Mutating a minibinder against an FeS cluster biogenesis protein

The target is an FeS cluster biogenesis domain-containing protein from Ligilactobacillus agilis.

Target sequence: MYLTVTTEAKEKLAPFADFDLLLDYDDGVGPLSKTGSCTLDGGFRIIAVKPGTYAKDYSETLDSDLGPVRYKDYTDMFMDNNMKLQINPVNKLLKLSGNSSGELTASVAIVDATNN

Starting binder: SYLRQLRIAERVARKIQEELKTAKVSKKRAEKVARAANAVLRKIKILKKAGISREARRVLRLLRRALRKLIEKNPFLRKFKAVLDQ

Folding the sequences together gives this model.
Amino acid sequence: MYLTVTTEAKEKLAPFADFDLLLDYDDGVGPLSKTGSCTLDGGFRIIAVKPGTYAKDYSETLDSDLGPVRYKDYTDMFMDNNMKLQINPVNKLLKLSGNSSGELTASVAIVDATNN
Amino acid sequence: SYLRQLRIAERVARKIQEELKTAKVSKKRAEKVARAANAVLRKIKILKKAGISREARRVLRLLRRALRKLIEKNPFLRKFKAVLDQ
Repeated sequence: MYLTVTTEAKEKLAPFADFDLLLDYDDGVGPLSKTGSCTLDGGFRIIAVKPGTYAKDYSETLDSDLGPVRYKDYTDMFMDNNMKLQINPVNKLLKLSGNSSGELTASVAIVDATNN
Repeated sequence: SYLRQLRIAERVARKIQEELKTAKVSKKRAEKVARAANAVLRKIKILKKAGISREARRVLRLLRRALRKLIEKNPFLRKFKAVLDQ
């Protein structure tokens, strides 16, 4: 699997260059999920964390234009082999798409969890 | 979207059905598909508050039956029974 990241999307994530990035399917499972809640909107977030934290829960690594991105192993079933993180030119929101599925998430939240 | 979650639910149900046909049990593969089913069922619990269609009920029933059979074949997965009661 590979995640392509456009220049504009990289700029949105530049503040987190020294942190680990997680591609999080927000299913209400894991140490960074609120109890009983998850998004209805396609399901993926980008979470910035201190290097090496939550390694047990985010145990898999996805290669990307931002370097390694970690994810929950079972959530690869919700991904495509080739994915793209880009800015929607109309609404300027960060979106995630896949080569087979099309739009995976219309509005990808960037979550700063670097102080957790 | 809602329709995307139903397509994912059907895909996960098919993966579980394939796993159930395997004569040689892999605990790692069985747990992976069970965790995926748990994730989908938790998201659809939220969607139930908005109402669900007949097609959604059919797909959910398929996924729940598949997960139940997987747990019966793999007793170490009993921790996932809770999602079936939702």

Every structure and binding outcome here is a computed prediction rather than an experimental measurement.

1. What happens with valine in place of the binder's Ile8 (helix 1) and tyrosine in place of Ile46 (helix 2)? Result: The pair is predicted to be neutral. Val8 still touches the target's Phe78. Tyr46 gives up the target's Leu40 but keeps Cys38 and hydrogen-bonds to the Gly36 backbone, perhaps an even trade. The starting binder remains the best design so far.

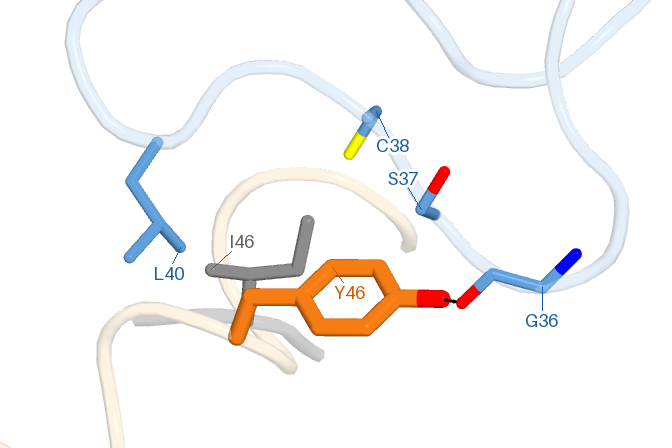
Tyrosine in place of Ile46 near the target's Gly36, Cys38 and Leu40, with the old side chain gray, the new one orange and target residues blue. The close-ups each come from a single predicted structure, whose polar contacts are dashed; the text counts only contacts that most of the models share.

2. How does the binder fare with arginine in place of Lys32, in helix 2? Result: Predicted affinity is essentially unchanged, and Lys32 stays. Both positively charged side chains form a salt bridge with the target's Asp76. Arginine exchanges contact with the target's Tyr74 and Met77 for a hydrogen bond to the Asp73 backbone.

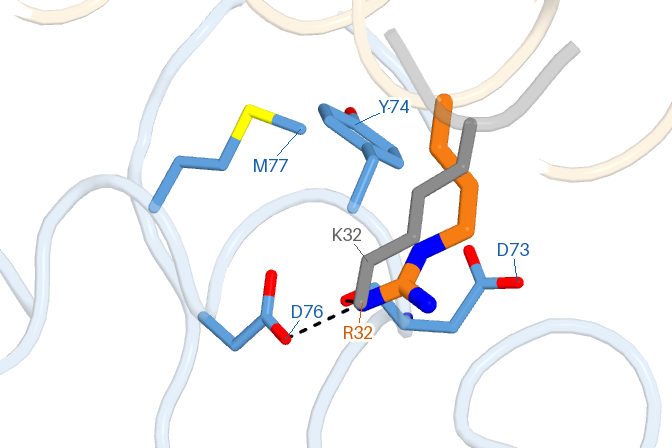
Arginine in place of Lys32, with the target's Asp73, Tyr74, Asp76 and Met77.

3. What about tryptophan in place of the binder's Arg11 (helix 1) and leucine in place of Lys32? Result: Predicted affinity decreases sharply, and both are dropped. Arg11 only grazes the target's Met77 and Ser101, and leucine cannot reproduce the salt bridge from Lys32. The variant has no reliable modelled placement, so the cause remains open.

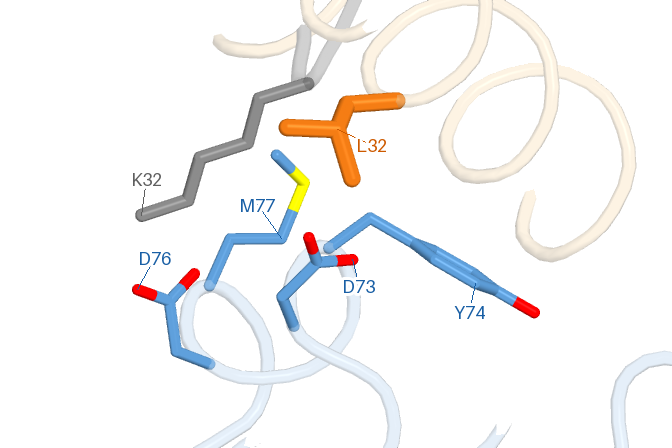
Leucine in place of Lys32, with the target's Asp73, Tyr74, Asp76 and Met77.

4. What follows from tyrosine in place of both Arg4 and Gln5 in the binder's helix 1, plus isoleucine in place of Arg35 in helix 2? Result: The combination is predicted to be strongly deleterious and is discarded. Beforehand, Arg4 touches the target's Leu104, Gln5 skims Tyr25 and Gly42, and Arg35 pairs with Asp73. Added bulk or lost charge could matter, but there is no dependable model to check.

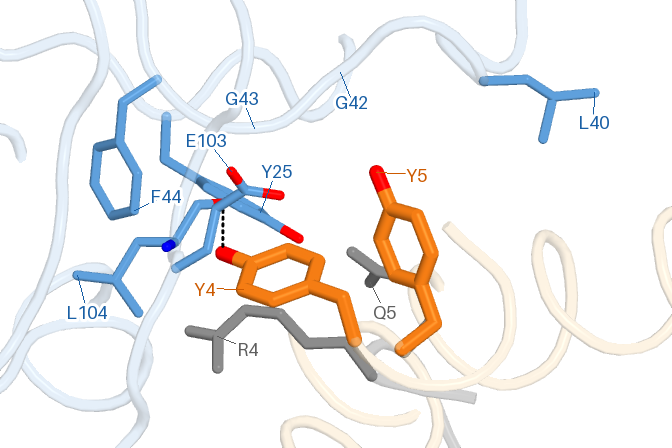
Tyrosines in place of Arg4 and Gln5, with the target's Tyr25, Gly42, Glu103 and Leu104.

5. What does tryptophan in place of the binder's Ala36, in helix 2, do? Result: Predicted affinity decreases, so alanine stays. Its methyl group rests against the target's Met77. A large double ring probably does not fit there, although the variant cannot be positioned with confidence.

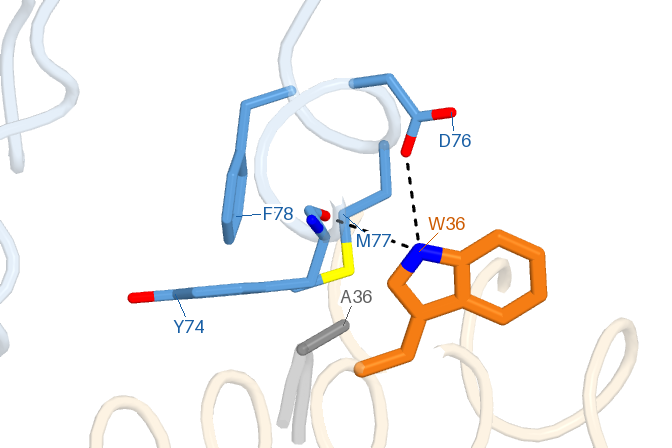
Tryptophan in place of Ala36, with the target's Tyr74, Met77 and Phe78.

6. How does the binder respond to lysine in place of Arg35 and arginine in place of Lys43 (both helix 2), with asparagine in place of Leu62 (helix 3)? Result: Predicted affinity increases greatly, making this the best design so far. Arg43 retains the lysine's hydrogen bonds to the backbone of the target's Asp26 and Thr39 and adds one to Tyr25. Lys35 keeps contact with the target's Tyr74 but lacks the Asp73 salt bridge. Position 62 makes no lasting contact before or after, while helix 1 engages the target's Glu103 and Leu104 more closely. The gain cannot be assigned to one mutation.

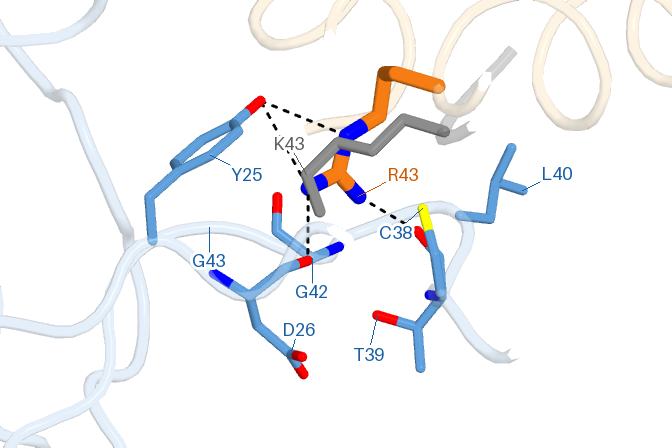
Arginine in place of Lys43, with the target's Tyr25, Asp26, Thr39 and Gly42.

7. What comes of arginine in place of the binder's Lys35 and tyrosine in place of Ala39, in helix 2? Result: A large decrease in affinity is predicted, and neither is kept. Ala39 sits against the target's Asp27 and Phe78, where a ring may be too large. Arginine already occupied position 35 in the starting binder, making tyrosine the likelier cause, but no trustworthy arrangement emerges.

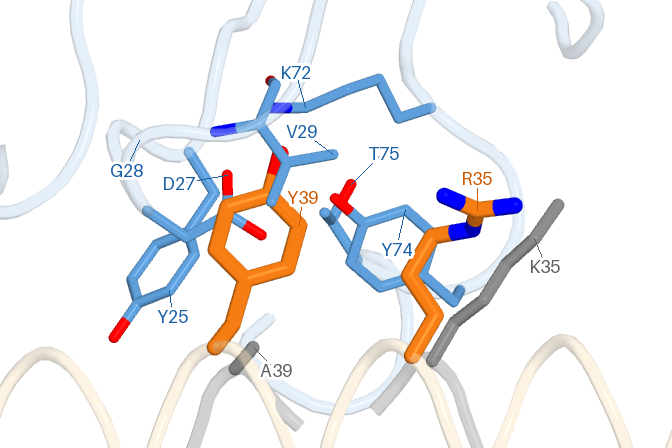
Tyrosine in place of Ala39 and arginine in place of Lys35, laid onto the earlier design's pose near the target's Tyr25, Asp27 and Tyr74.

8. What is the effect of threonine in place of Ser53, in a binder loop? Result: The mutation is predicted to be beneficial and is carried forward. Neither residue has a steady contact with the target, so the effect is presumably indirect. The binder shifts: in helix 3, Glu55 meets the target's Leu40 and Arg58 forms a salt bridge with Glu103, while Arg4 and Gln5 in helix 1 lose their links to the target's Glu103 and Leu104.

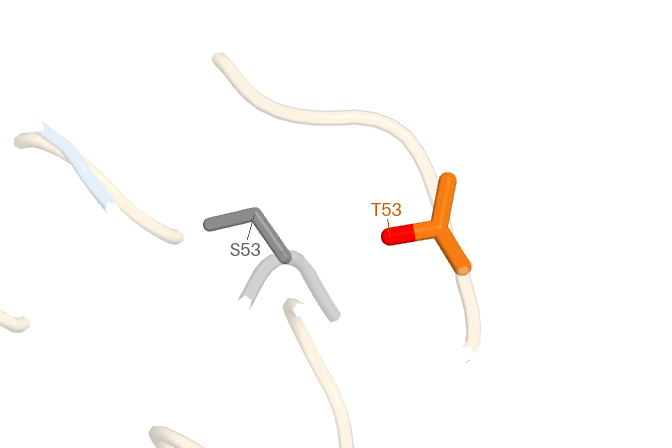
Threonine in place of Ser53, with the old binder laid onto the new pose and no target residue close enough to draw.

9. What happens with arginine in place of the binder's Lys35 and lysine in place of Arg43? Result: These reversions are predicted to be neutral and are not adopted. Either residue at 35 touches the target's Tyr74. Lys43 keeps the hydrogen bond to the target's Thr39 backbone but loses those to Tyr25, Asp26 and Gly42. Arginine's fuller network therefore seems dispensable here.

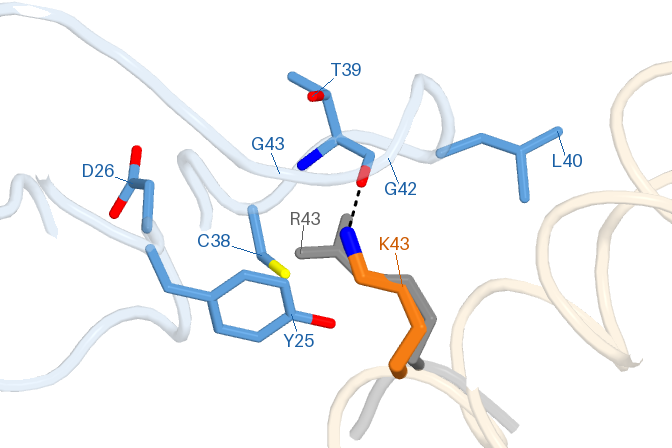
Lysine in place of Arg43, with the target's Tyr25, Asp26, Thr39 and Gly42.

10. What about histidine in place of the binder's Lys32, with tyrosine in place of both Val59 and Lys69 in helix 3? Result: Predicted affinity decreases steeply, and the set is rejected. His32 hydrogen-bonds to the target's Asp73 instead of pairing with Asp76. Val59 had touched the target's Leu40, and Lys69 its Met77 and Met79 backbone; neither tyrosine holds a contact, and the binder moves. Disrupted helix 3 contacts are a plausible cause.

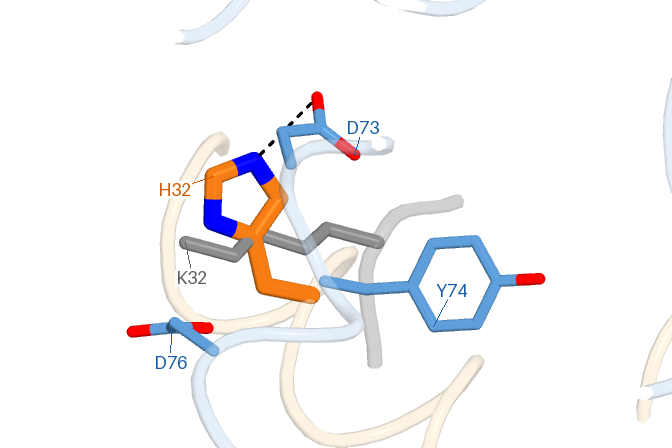
Histidine in place of Lys32, with the target's Asp73, Tyr74 and Asp76.

11. How does the binder fare with asparagine in place of Lys32 and, in helix 3, aspartate in place of Glu55 and glutamine in place of Asn62? Result: Together they are predicted to be deleterious, so none stays. Asn32 trades the salt bridge with the target's Asp76 for a hydrogen bond to Asp73. The shorter Asp55 loses the target's Leu40 and Asp41 backbone yet stays near the negative charge of Asp41, probably a poor exchange. Gln62 preserves the hydrogen bond that Asn62 now makes to the target's Glu103 backbone.

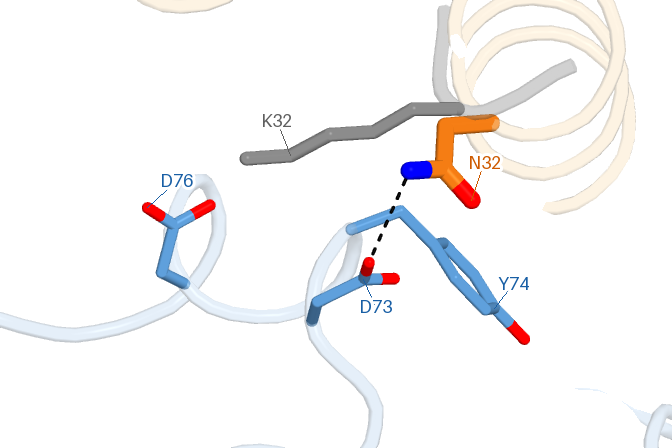
Asparagine in place of Lys32, with the target's Asp73, Tyr74 and Asp76.

12. What follows from phenylalanine in place of the binder's Lys32 and valine in place of Ala36? Result: Predicted affinity increases, and both join the best design so far. Phe32 forgoes the salt bridge with the target's Asp76 and lies against Asp73, Tyr74 and Met77. Val36 reaches beyond the target's Met77 to Tyr74 and Phe78. Together they appear to cover this largely hydrophobic patch better. The binder's Arg61 and Lys69 also gain hydrogen bonds to the target's backbone.

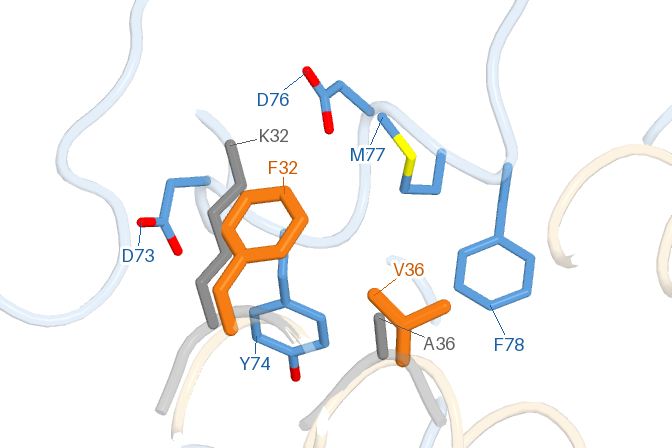
Phenylalanine in place of Lys32 and valine in place of Ala36, with the target's Asp73, Tyr74, Met77 and Phe78.

13. What comes of tyrosine in place of the binder's Ile46 and leucine in place of Ala66, in helix 3? Result: The pair is predicted to be highly deleterious and is dropped. Ile46 had contacted the target's Leu40, and Ala66 its Met77 and Phe78. No credible complex is modelled. Tyr46 was tolerated in round 1, so crowding by Leu66 is the stronger suspect, though the binder has changed since then.

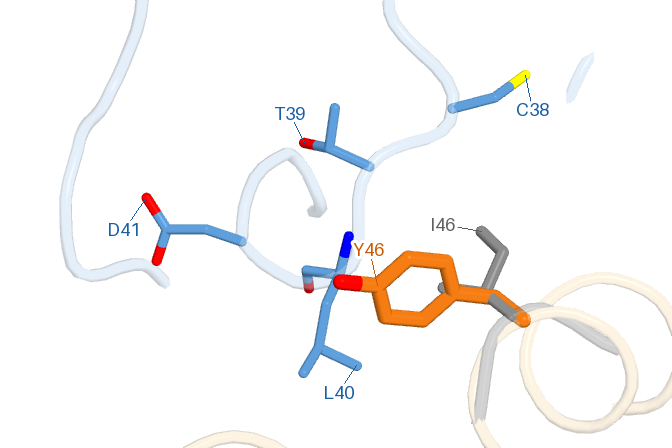
Tyrosine in place of Ile46, laid onto the earlier design's pose near the target's Cys38, Leu40 and Asp41.

14. What does serine in place of the binder's Ala39 do? Result: Predicted affinity holds steady, and alanine is retained. Serine is small enough to keep the contacts with the target's Asp27 and Phe78. Its hydroxyl adds a hydrogen bond to Asp27, which may only repay the cost of shedding water.

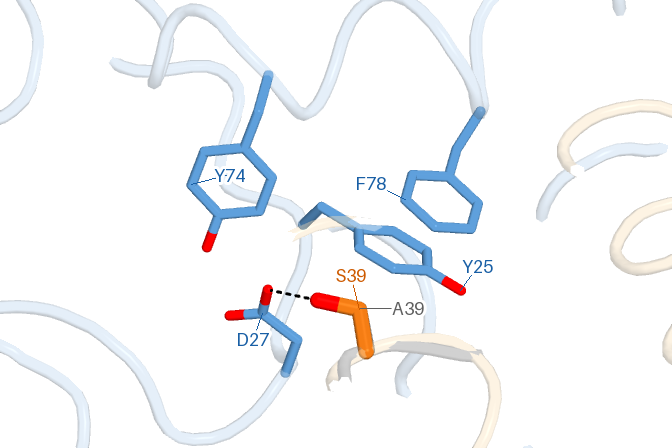
Serine in place of Ala39, with the target's Asp27 and Phe78.

15. What is the effect of arginine in place of the binder's Lys69? Result: The mutation is predicted to be neutral, so lysine stays. Both side chains lie along the target's Met77 and hydrogen-bond to the backbone of Asp76, Met77 and Met79. Either long, positive donor seems to suit these carbonyls at the end of a target helix.

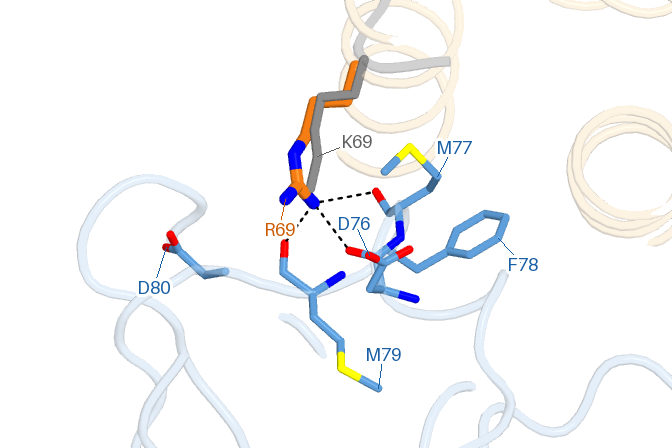
Arginine in place of Lys69, with the target's Asp76, Met77 and Met79.

16. What happens with isoleucine in place of the binder's Arg43 and glutamate in place of Lys69? Result: Affinity is predicted to decrease, and both are discarded. Ile43 touches the target's Tyr25 and Gly42, and Glu69 still touches Met77, but both positions lose their hydrogen bonds to the target's backbone. Neither new side chain can donate to a carbonyl, and glutamate brings negative charge to an acidic region; either could contribute.

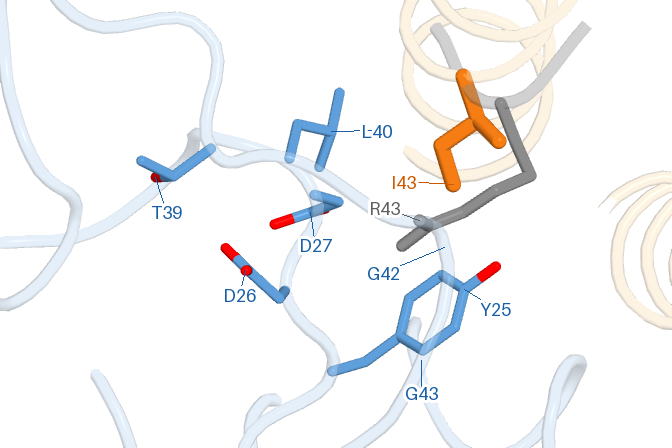
Isoleucine in place of Arg43, with the target's Tyr25, Asp26, Thr39 and Gly42.

17. What about asparagine in place of the binder's Phe32 and lysine in place of Ala39? Result: Predicted affinity decreases markedly, and neither is kept. Asn32 hydrogen-bonds to the target's Asp73 but no longer covers Met77. Lys39 adds contact with the target's Tyr25 and a hydrogen bond to the Asp26 backbone. These additions may fail to offset lost hydrophobic contact or the squeeze of a long side chain into alanine's space.

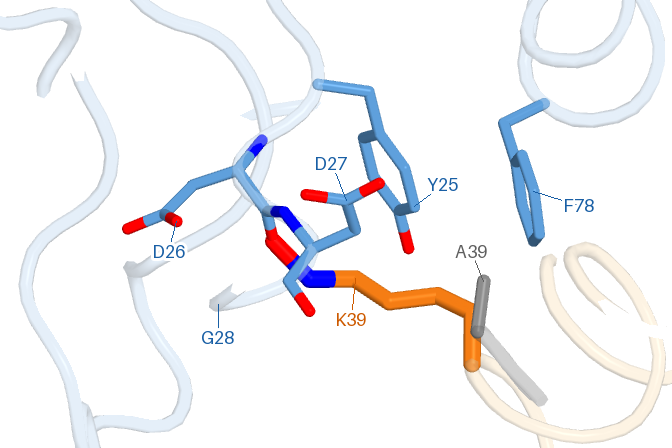
Lysine in place of Ala39, with the target's Tyr25, Asp26, Asp27 and Phe78.

18. How does the binder respond to tyrosine in place of Phe32, asparagine in place of Arg43 and leucine in place of Asn62? Result: The set is predicted to be neutral and is not adopted. Tyr32 keeps the ring's contacts and hydrogen-bonds to the target's Asp76. Asn43 bonds to the target's Tyr25 instead of the nearby backbone, and Leu62 swaps the Glu103 hydrogen bond for contact with the target's Leu104. Gains and losses may cancel.

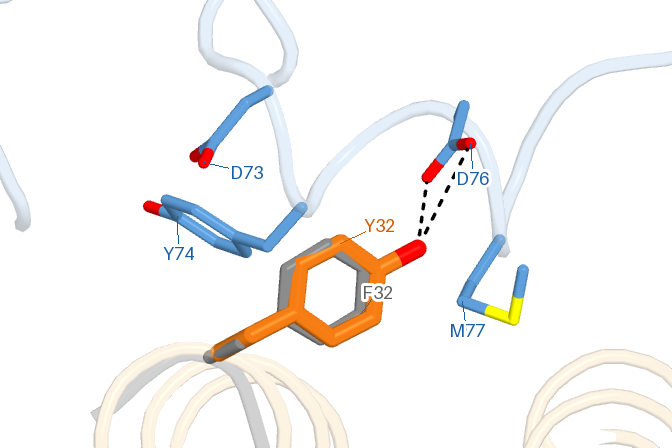
Tyrosine in place of Phe32, with the target's Asp73, Tyr74, Asp76 and Met77.

19. What follows from lysine in place of Arg58, tryptophan in place of Arg65 and leucine in place of Ala66, all in the binder's helix 3? Result: The combination is predicted to be severely deleterious and is rejected. Beforehand, Arg58 pairs with the target's Glu103, and Arg65 with Asp80 while bonding to the Met79 backbone. The variant's placement is uncertain. Tryptophan cannot form a salt bridge, and Leu66 again accompanies a large loss, though it is never tested alone.

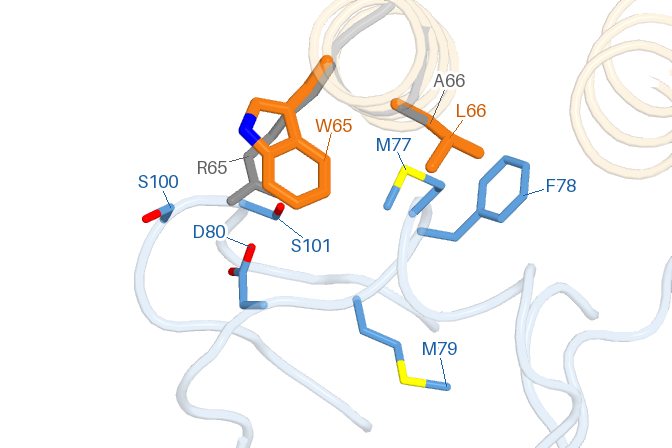
Tryptophan in place of Arg65 and leucine in place of Ala66, laid onto the earlier design's pose near the target's Met77, Phe78, Met79 and Asp80.

The best design overall comes from round 12 and carries Phe32, Lys35, Val36, Arg43, Thr53 and Asn62. Its interface is modelled with confidence, and its predicted affinity is far above the starting binder's.

Final binder: SYLRQLRIAERVARKIQEELKTAKVSKKRAEFVAKVANAVLRRIKILKKAGITREARRVLRNLRRALRKLIEKNPFLRKFKAVLDQ

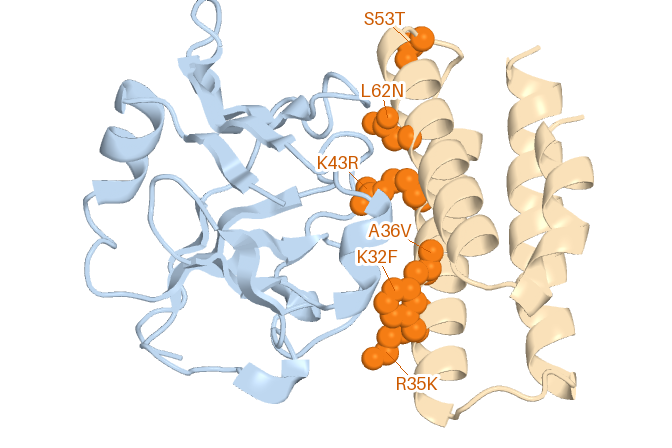
The final complex, with the target pale blue, the binder pale orange and side chains that differ from the start as orange spheres.

What does this target want from a binder? The predictions favor hydrophobic cover over the target's Tyr74, Met77 and Phe78, supplied by the binder's helices 2 and 3: an aromatic ring at 32 together with valine at 36, supported by Val40 and Leu70. They favor small residues at binder positions 39 (alanine or serine) and 66 (alanine). The target's Leu40 is met by the binder's Ile46, Leu47 and Val59.

Around these patches, the favored design offers positive charges and hydrogen-bond donors. Lysine or arginine at binder position 69 meets the target's backbone from Asp76 to Met79, while arginine, lysine or asparagine at 43 serves the region of the target's Tyr25 and Thr39. The binder's Arg58 and Arg65 pair with the target's Glu103 and Asp80. Threonine is favored at binder position 53, away from the interface.

The predictions argue against tryptophan at binder position 36. Less certainly, since these mutations come in groups, they disfavor large residues at 39, 59 and 66, aspartate at 55 and loss of the positive donors at 65 and 69. An extra hydrogen bond does not by itself ensure higher predicted affinity.